Reshaping a minibinder against pyridoxamine 5'-phosphate oxidase

Target, pyridoxamine 5'-phosphate oxidase from Bacillota: MRRRDREVKNPEEILAIMRKCDVCNVAFFDKEFPYVIPLNFGVEYENEEFTMYFHSSIAGKKLDLLQDNNKVAFSMSCSHNLITGDLACDCTMEFESVCGNGTIEILGEEEKMPALTKLMNHYQPGIEHKYDERLFKVVSVLKLNVNEIYGKRLKKKGM

Starting binder, 64 residues: MSEEELREEALETLLEILREMYGGKGMSEEEIEELAEEALESLEDGDYNNFFTRMMYRLSQRNQ

Structure prediction before any mutation:
């Protein structure tokens, strides 16, 4: 019963939560322990599908791990607000979150600029600019095709 | 090509860009080198600083 009042199922509401988040934590398969790192991201929702974009170095651990297994999980949260009351049972944390899983592909050269633009628009919306193309030599761009996505919100009523 | 060699090429590319952007504007070569290294580390490790994202933004504004 109460679990359902925290679910956010509407894709437009899920997207609105994602647009308020600054960092997406991405978990990669590794051998001994999972590998989790915070990444800046861009997001879009088109044709009933969520897609995320990340920038990365051109070499390194996350890229090596993706060659073995490109399945990932992700988590992001925002709107955190600790609510306290006169009784301990009245204390709660307001929040919004989005979690899910999907697969990452490493984009080819021709796809880098459109994807980086979507990433930059997450932080600086409404700006159109030419990039210094030399940057494309130092950047890999990752595209996450979302498989499952779950939104959640806890807002204390009447507060 | 080795991972170290790729990193060195990336660093040199960032240095070229940052020297063009900030060279002759009171920023020392040492400060430019620190910025380039910070940008590269941000791409490698991720962080909340988002320095590389901010650098990309500034470079796009310069070409306007």
């Amino acid at each position: 019963m109460r679990r359902r009042d925290r679910e956010v199922k509407n894709p437009e509401e899920i997207l609105a939560i994602m647009r308020k988040c600054d960092v997406c934590n991405v978990a990669f398969f590794d051998k001994e322990f999972p590998y989790v790192i915070p990444l800046n991201f861009g997001v879009e929702y088109e044709n009933e599908e969520f897609t995320m974009y990340f920038h990365s170095s051109i070499a390194g651990k996350k890229l090596d791990l993706l060659q073995d297994n490109n399945k990932v999980a992700f988590s992001m949260s925002c709107s955190h607000n600790l609510i306290t009351g006169d009784l301990a049972c009245d204390c709660t944390m307001e929040f919004e979150s989005v979690c899910g899983n999907g697969t990452i592909e490493i984009l080819g050269e021709e796809e880098k600029m459109p994807a980086l633009t979507k990433l930059m628009n997450h932080y600086q919306p409404g700006i159109e600019h030419k990039y210094d193309e030399r940057l494309f030599k130092v950047v890999s761009v990752l595209k996450l095709n979302v498989n499952e996505i779950y939104g959640k919100r806890l807002k204390k009523k009447g507060m | 090509m080795s991972e170290e060699e790729l990193r060195e090429e990336a660093l040199e590319t960032l240095l070229e860009i940052l020297r063009e952007m900030y060279g002759g504007k009171g920023m020392s070569e040492e400060e430019i080198e620190e910025l380039a290294e910070e940008a590269l580390e941000s791409l490698e490790d991720g962080d909340y600083n988002n320095f590389f994202t901010r650098m990309m933004y500034r470079l796009s504004q310069r070409n306007q």

The binder's first helix lay against target Ile58, Ala59, Arg134 and Val138. Its second met the strand from target His55 to Ser57, and its third covered target Leu116, Met120, Tyr123 and the following loop. All structures and binding effects here are model predictions, and experiments might show otherwise.

1. G46L replaced a loop glycine that grazed target Pro38 and Leu39. The candidate was predicted to bind more weakly than the start. It had no reliable pose, perhaps because this turn needs glycine's flexibility or lacks room for leucine.

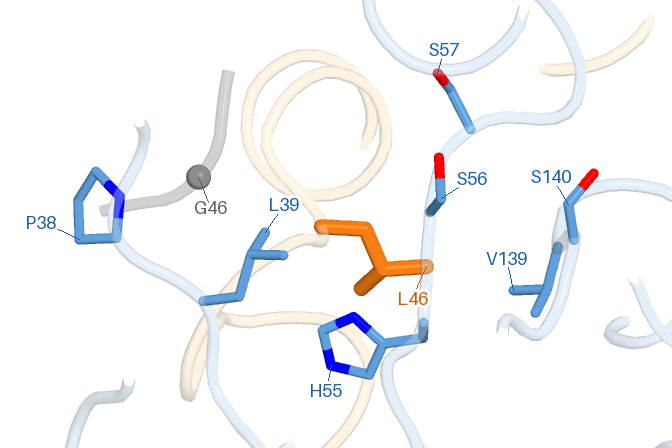
G46L laid onto the earlier pose near target Pro38 and Leu39, with the old residue gray, the new orange and the target blue. In every panel, a dashed line is a polar contact in that particular model; some don't hold up in repeat predictions, and the text doesn't count them.

2. E16D/L43Y/Y48H/Y57E changed Glu16, salt-bridged to target Arg134; Leu43, against target His55 to Ser57 and Val139; Tyr48, on target Val23; and Tyr57, on target Gln124 and Ile127. Predicted affinity fell. No trustworthy complex emerged, and no single swap could be blamed.

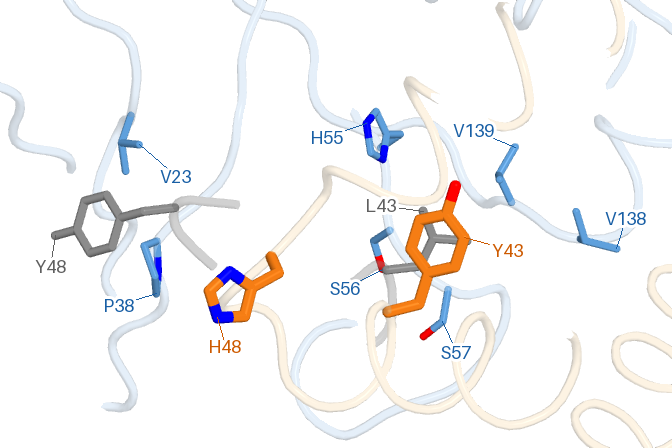
L43Y and Y48H with target Val23, His55, Ser57 and Val139.

3. L6D/T53D/M56F/Y57N replaced Leu6, on target Ile58, and three third-helix residues. Thr53 hydrogen-bonded to target Asn40 and His55, Met56 lay among target Leu116, Met120, Tyr131 and Leu135, and Tyr57 met target Ile127. Predicted binding weakened. The placement was uncertain, though a charge at 53 might be costly beside this oily patch.

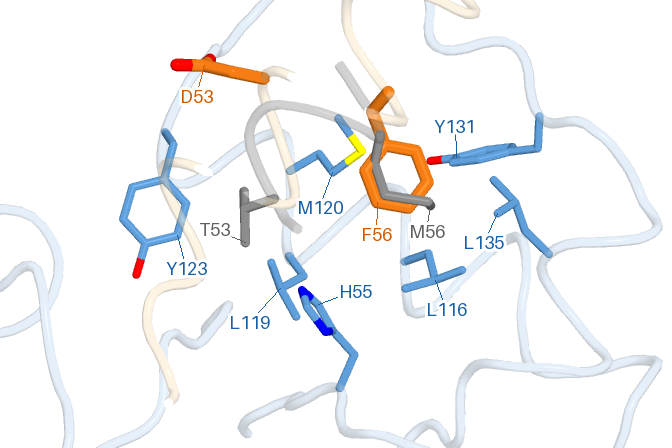
M56F and T53D among target His55, Leu116, Met120 and Tyr131.

4. T13F/E16D/I17W/F52Y altered three first-helix residues touching target Arg134, plus Phe52, which rested on target His55 and Val139. This candidate was predicted to bind more weakly. It found no convincing position, possibly because the larger rings crowded the interface.

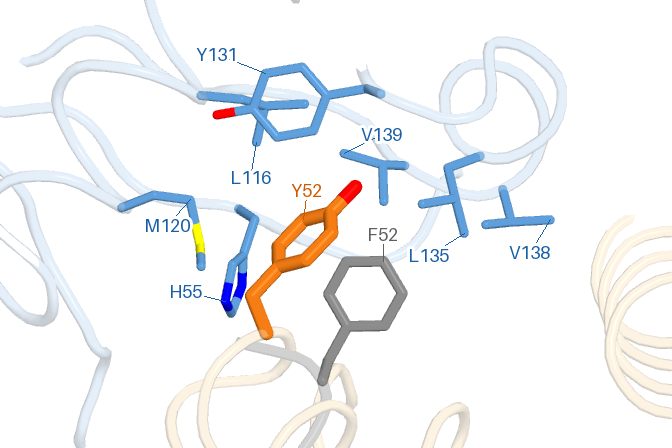
F52Y laid onto the earlier pose near target His55, Leu135 and Val139.

5. L6I/A10L/I17V/L43M exchanged nonpolar residues that touched target Ile58, Val138, Leu135 and Val139, respectively. Predicted affinity dropped. The model could not place the binder reliably, suggesting that shape matters as well as hydrophobicity.

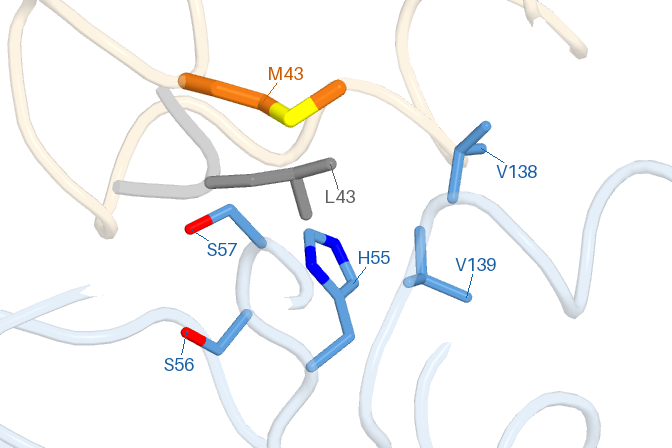
L43M beside target His55, Ser57 and Val139.

6. E3L removed a first-helix glutamate that touched target Ala59 near the like-charged target Asp64. Predicted affinity was about unchanged, so the start remained the best design so far. Leucine only brushed Ala59. Binder Asp47 gained a backbone hydrogen bond to target Pro38, while binder Leu59 left target Leu135. Any relief from repulsion may have been offset by lost packing.

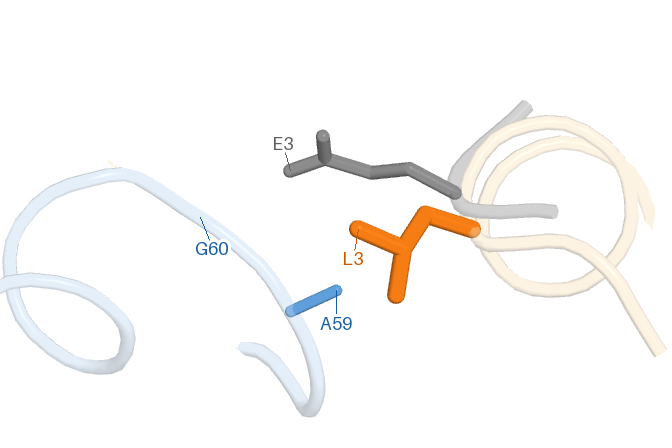
E3L next to target Ala59 and Gly60.

7. L59R replaced a third-helix leucine lying on target Leu135. Predicted binding stayed roughly level, and the swap was not kept. Arginine formed a salt bridge with target Asp132, apparently an even trade for the nonpolar contact.

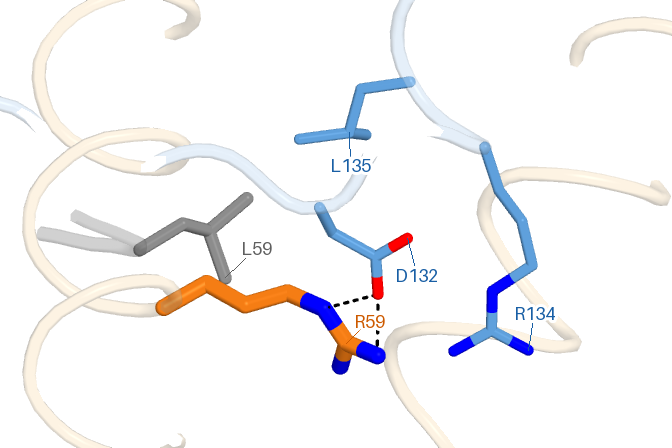
L59R near target Asp132, Arg134 and Leu135.

8. L6K changed the first-helix leucine resting on target Ile58. The candidate was predicted to bind far more tightly and became the best design so far. Lysine lay against target Ala59, and binder Tyr48 gained a hydrogen bond to target Asn25. The Asp47 bond appeared and the Leu59 contact vanished, as in candidate 6. The binder may have settled better overall, but lysine's own contact does not explain so large a gain.

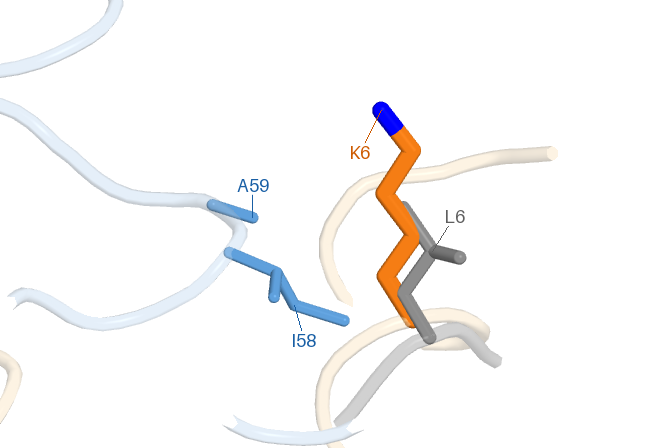
L6K beside target Ile58 and Ala59.

9. L14I/I17E/D47V/T53L, built on the Lys6 design, changed Leu14, on target Val138; Ile17, on target Asp132, Arg134 and Leu135; Asp47, bonded to target Pro38; and Thr53, bonded to target Asn40 and His55. Predicted affinity fell sharply. Glu17 paired with Arg134 but sat near the negative Asp132. Leu53 reached target Leu116, Leu119 and Met120 without threonine's hydrogen bonds, and Val47 lost the backbone bond. The added contacts seemingly could not repay these losses.

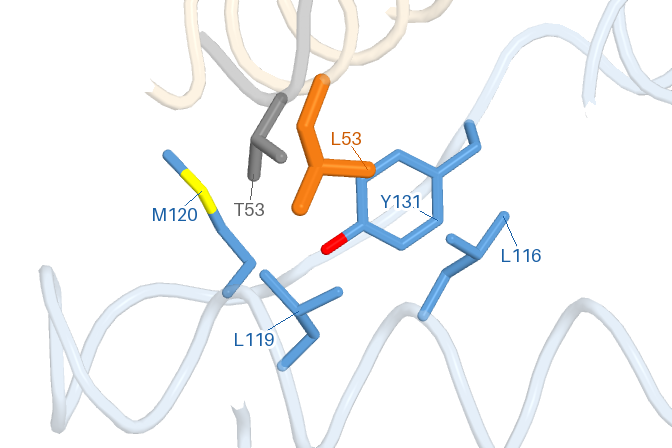
T53L, with the old binder laid onto the new pose, near target Leu116, Leu119 and Met120.

10. E16A/L40A/E44D/D45A shortened Glu16, paired with target Arg134, and three second-helix residues. Leu40 had no lasting target contact, Glu44 touched target Ser57 and bonded to target Lys62, and Asp45 skimmed target Tyr35. The candidate was predicted to bind much more weakly. The salt bridge and Lys62 bond disappeared, and binder Leu43 lost contact with target His55 and Ser56, suggesting a loosened second helix.

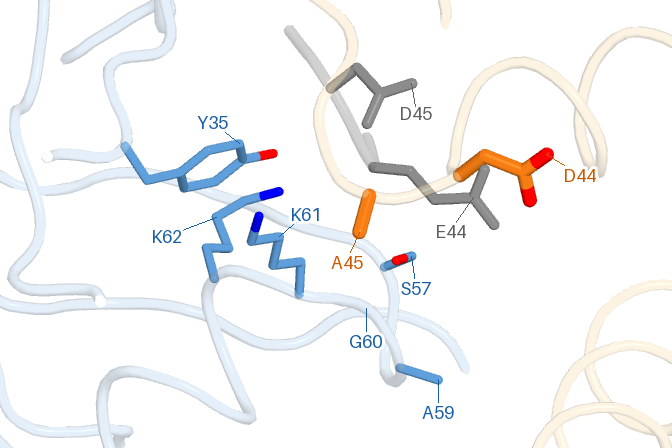
E44D and D45A near target Tyr35, Ser57 and Lys62.

11. E16M/E44S/D45G/N63F changed the same three acidic residues, facing target Arg134, Lys62 and Tyr35, along with Asn63, which brushed target Asp132. Predicted affinity fell steeply from the best design so far. No dependable pose remained; losing the Arg134 pairing or putting glycine in a helix could have contributed.

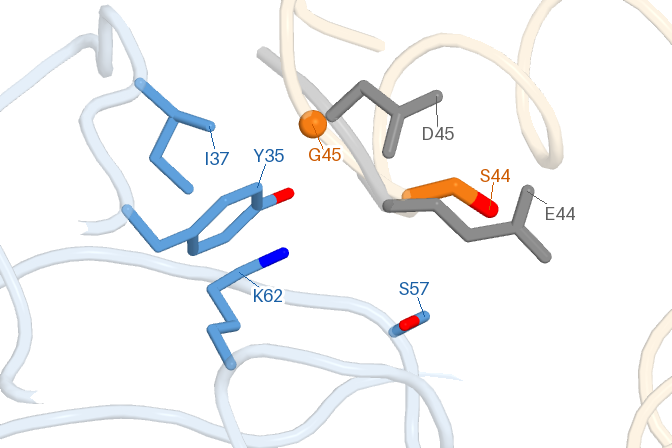
E44S and D45G near target Tyr35, Ile37 and Lys62.

12. A10M enlarged a first-helix alanine that sat against target Val138. Predicted binding was far weaker. Methionine reached target Ile58 too, but binder Lys6 left target Ala59, and binder Leu43 and Asp47 lost their bonds to target Lys62 and Pro38. The extra bulk probably levered the binder out of position.

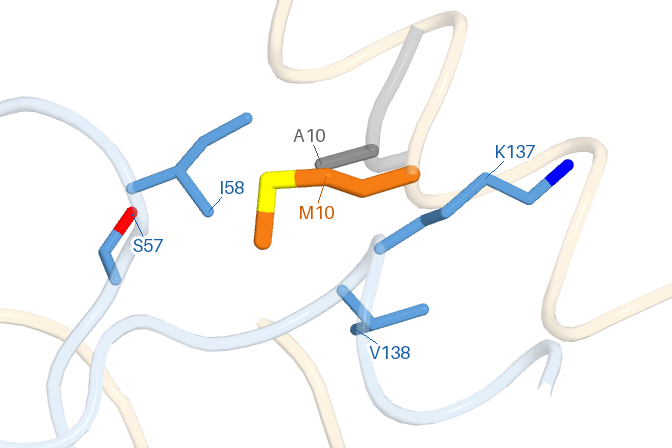
A10M between target Ile58 and Val138.

13. E8Q/E9Y/D45N/N63L changed two first-helix glutamates with no persistent target contact, plus Asp45 and Asn63, which skimmed target Tyr35 and Asp132, respectively. Predicted affinity rose, making this the best design so far. Tyr9 lay on target Lys137 and Val138, Asn45 hydrogen-bonded to Tyr35, and Leu63 met target Lys130 and Tyr131, while Gln8 stayed clear. Binder Ser60 also bonded to the Lys130 backbone. Filling out the interface's edges likely helped, though no swap was tested alone.

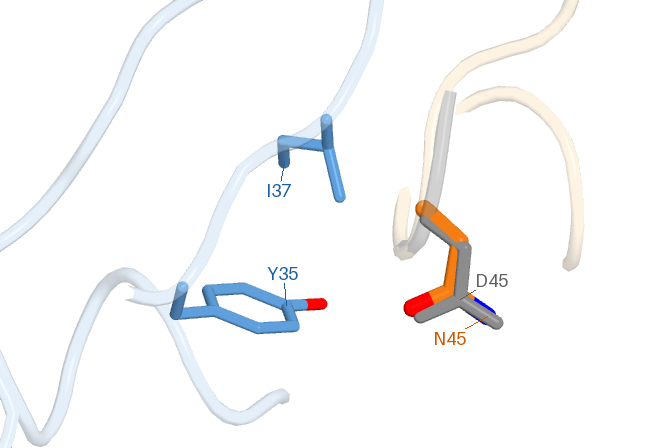
D45N beside target Tyr35 and Ile37.

14. T53S, made on that new design, removed a methyl group from the threonine that bonded to target Asn40 and His55 and touched target Met120 and Tyr123. The candidate was predicted to bind far more weakly. Serine kept only the Met120 contact, and binder Tyr48 lost its bond to target Asn25. Threonine's methyl plausibly both fills space and aims the hydroxyl.

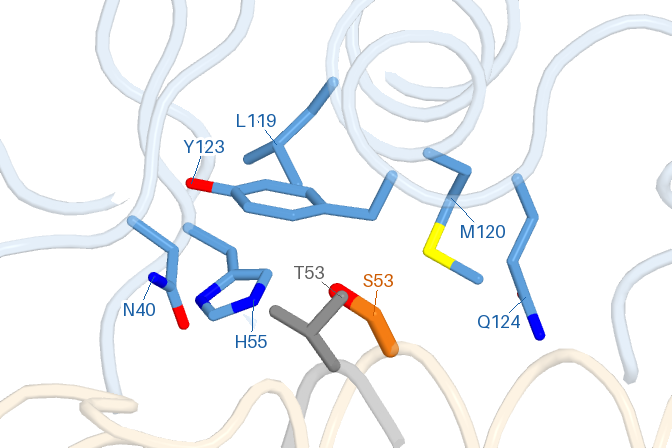
T53S among target Asn40, His55, Met120 and Tyr123.

15. E20D/D47N/Y48P/S60N changed Glu20, paired with target Arg134; Asp47 and Ser60, bonded to the backbones of target Pro38 and Lys130; and Tyr48, which touched target Val23 and bonded to target Asn25. Predicted affinity dropped greatly. The salt bridge and both backbone bonds survived, but Pro48 reached only Pro38, and binder Asn50 lost its bond to target Asp22. A disturbed binder loop seems the likeliest cause.

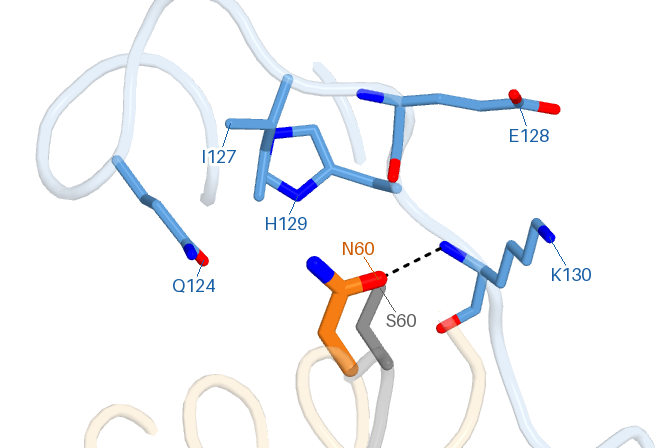
S60N near target His129 and Lys130.

16. A10K/E44D/S60R/Q64F replaced Ala10, on target Val138, and Glu44, Ser60 and Gln64, which bonded to target Lys62, Lys130 and Glu128, respectively. Much weaker binding was predicted. The pose was unreliable, though crowding at position 10 would fit the methionine result.

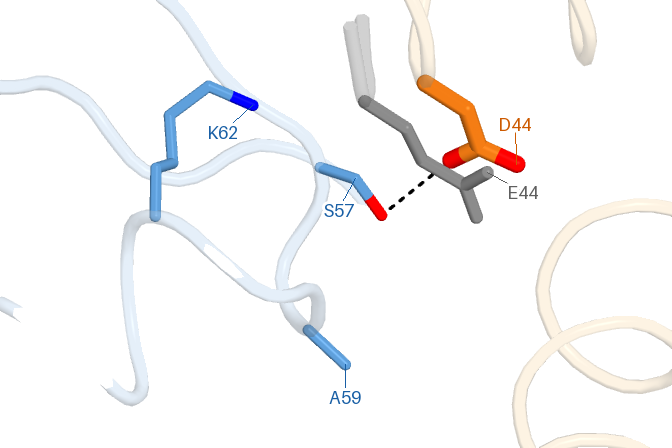
E44D near target Ser57, Ala59 and Lys62.

Candidate 13 was the best overall, carrying L6K/E8Q/E9Y/D45N/N63L, and was predicted to bind far more tightly than the start, with a confidently modelled interface.

Final binder: MSEEEKRQYALETLLEILREMYGGKGMSEEEIEELAEEALESLENGDYNNFFTRMMYRLSQRLQ

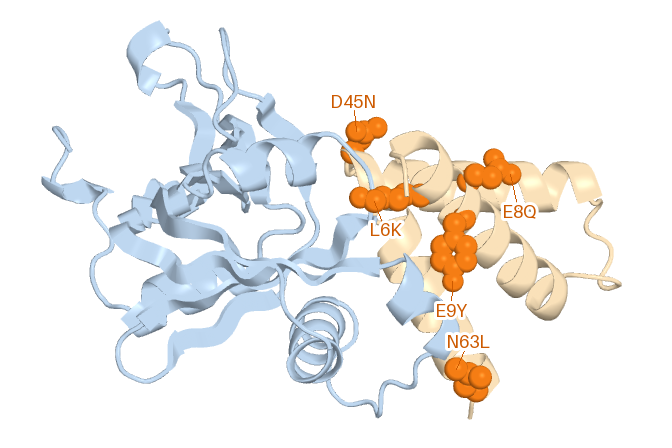
The final complex, with the target pale blue, the binder pale orange and side chains that differ from the start as orange spheres.

For this target, the predictions favor lysine at binder position 6 beside target Ala59, a small alanine at 10 against target Val138, and threonine at 53 to meet target Asn40, His55 and Met120. Glycine suits binder position 46. Single swaps support each of these choices.

Grouped swaps give weaker support for keeping nonpolar binder Ile17, Leu43, Phe52 and Met56 in the core, acidic Glu16 and Glu20 facing target Arg134, Glu44 by target Lys62, and Tyr48 reaching target Asn25. At the edges, the predictions favor binder Tyr9, Asn45 and Leu63 as a set, while positions 3 and 59 each tolerated a change. They argue against bulk at binder positions 10 and 46, even trimming Thr53 to serine, and new contacts that come at the cost of the central hydrogen bonds.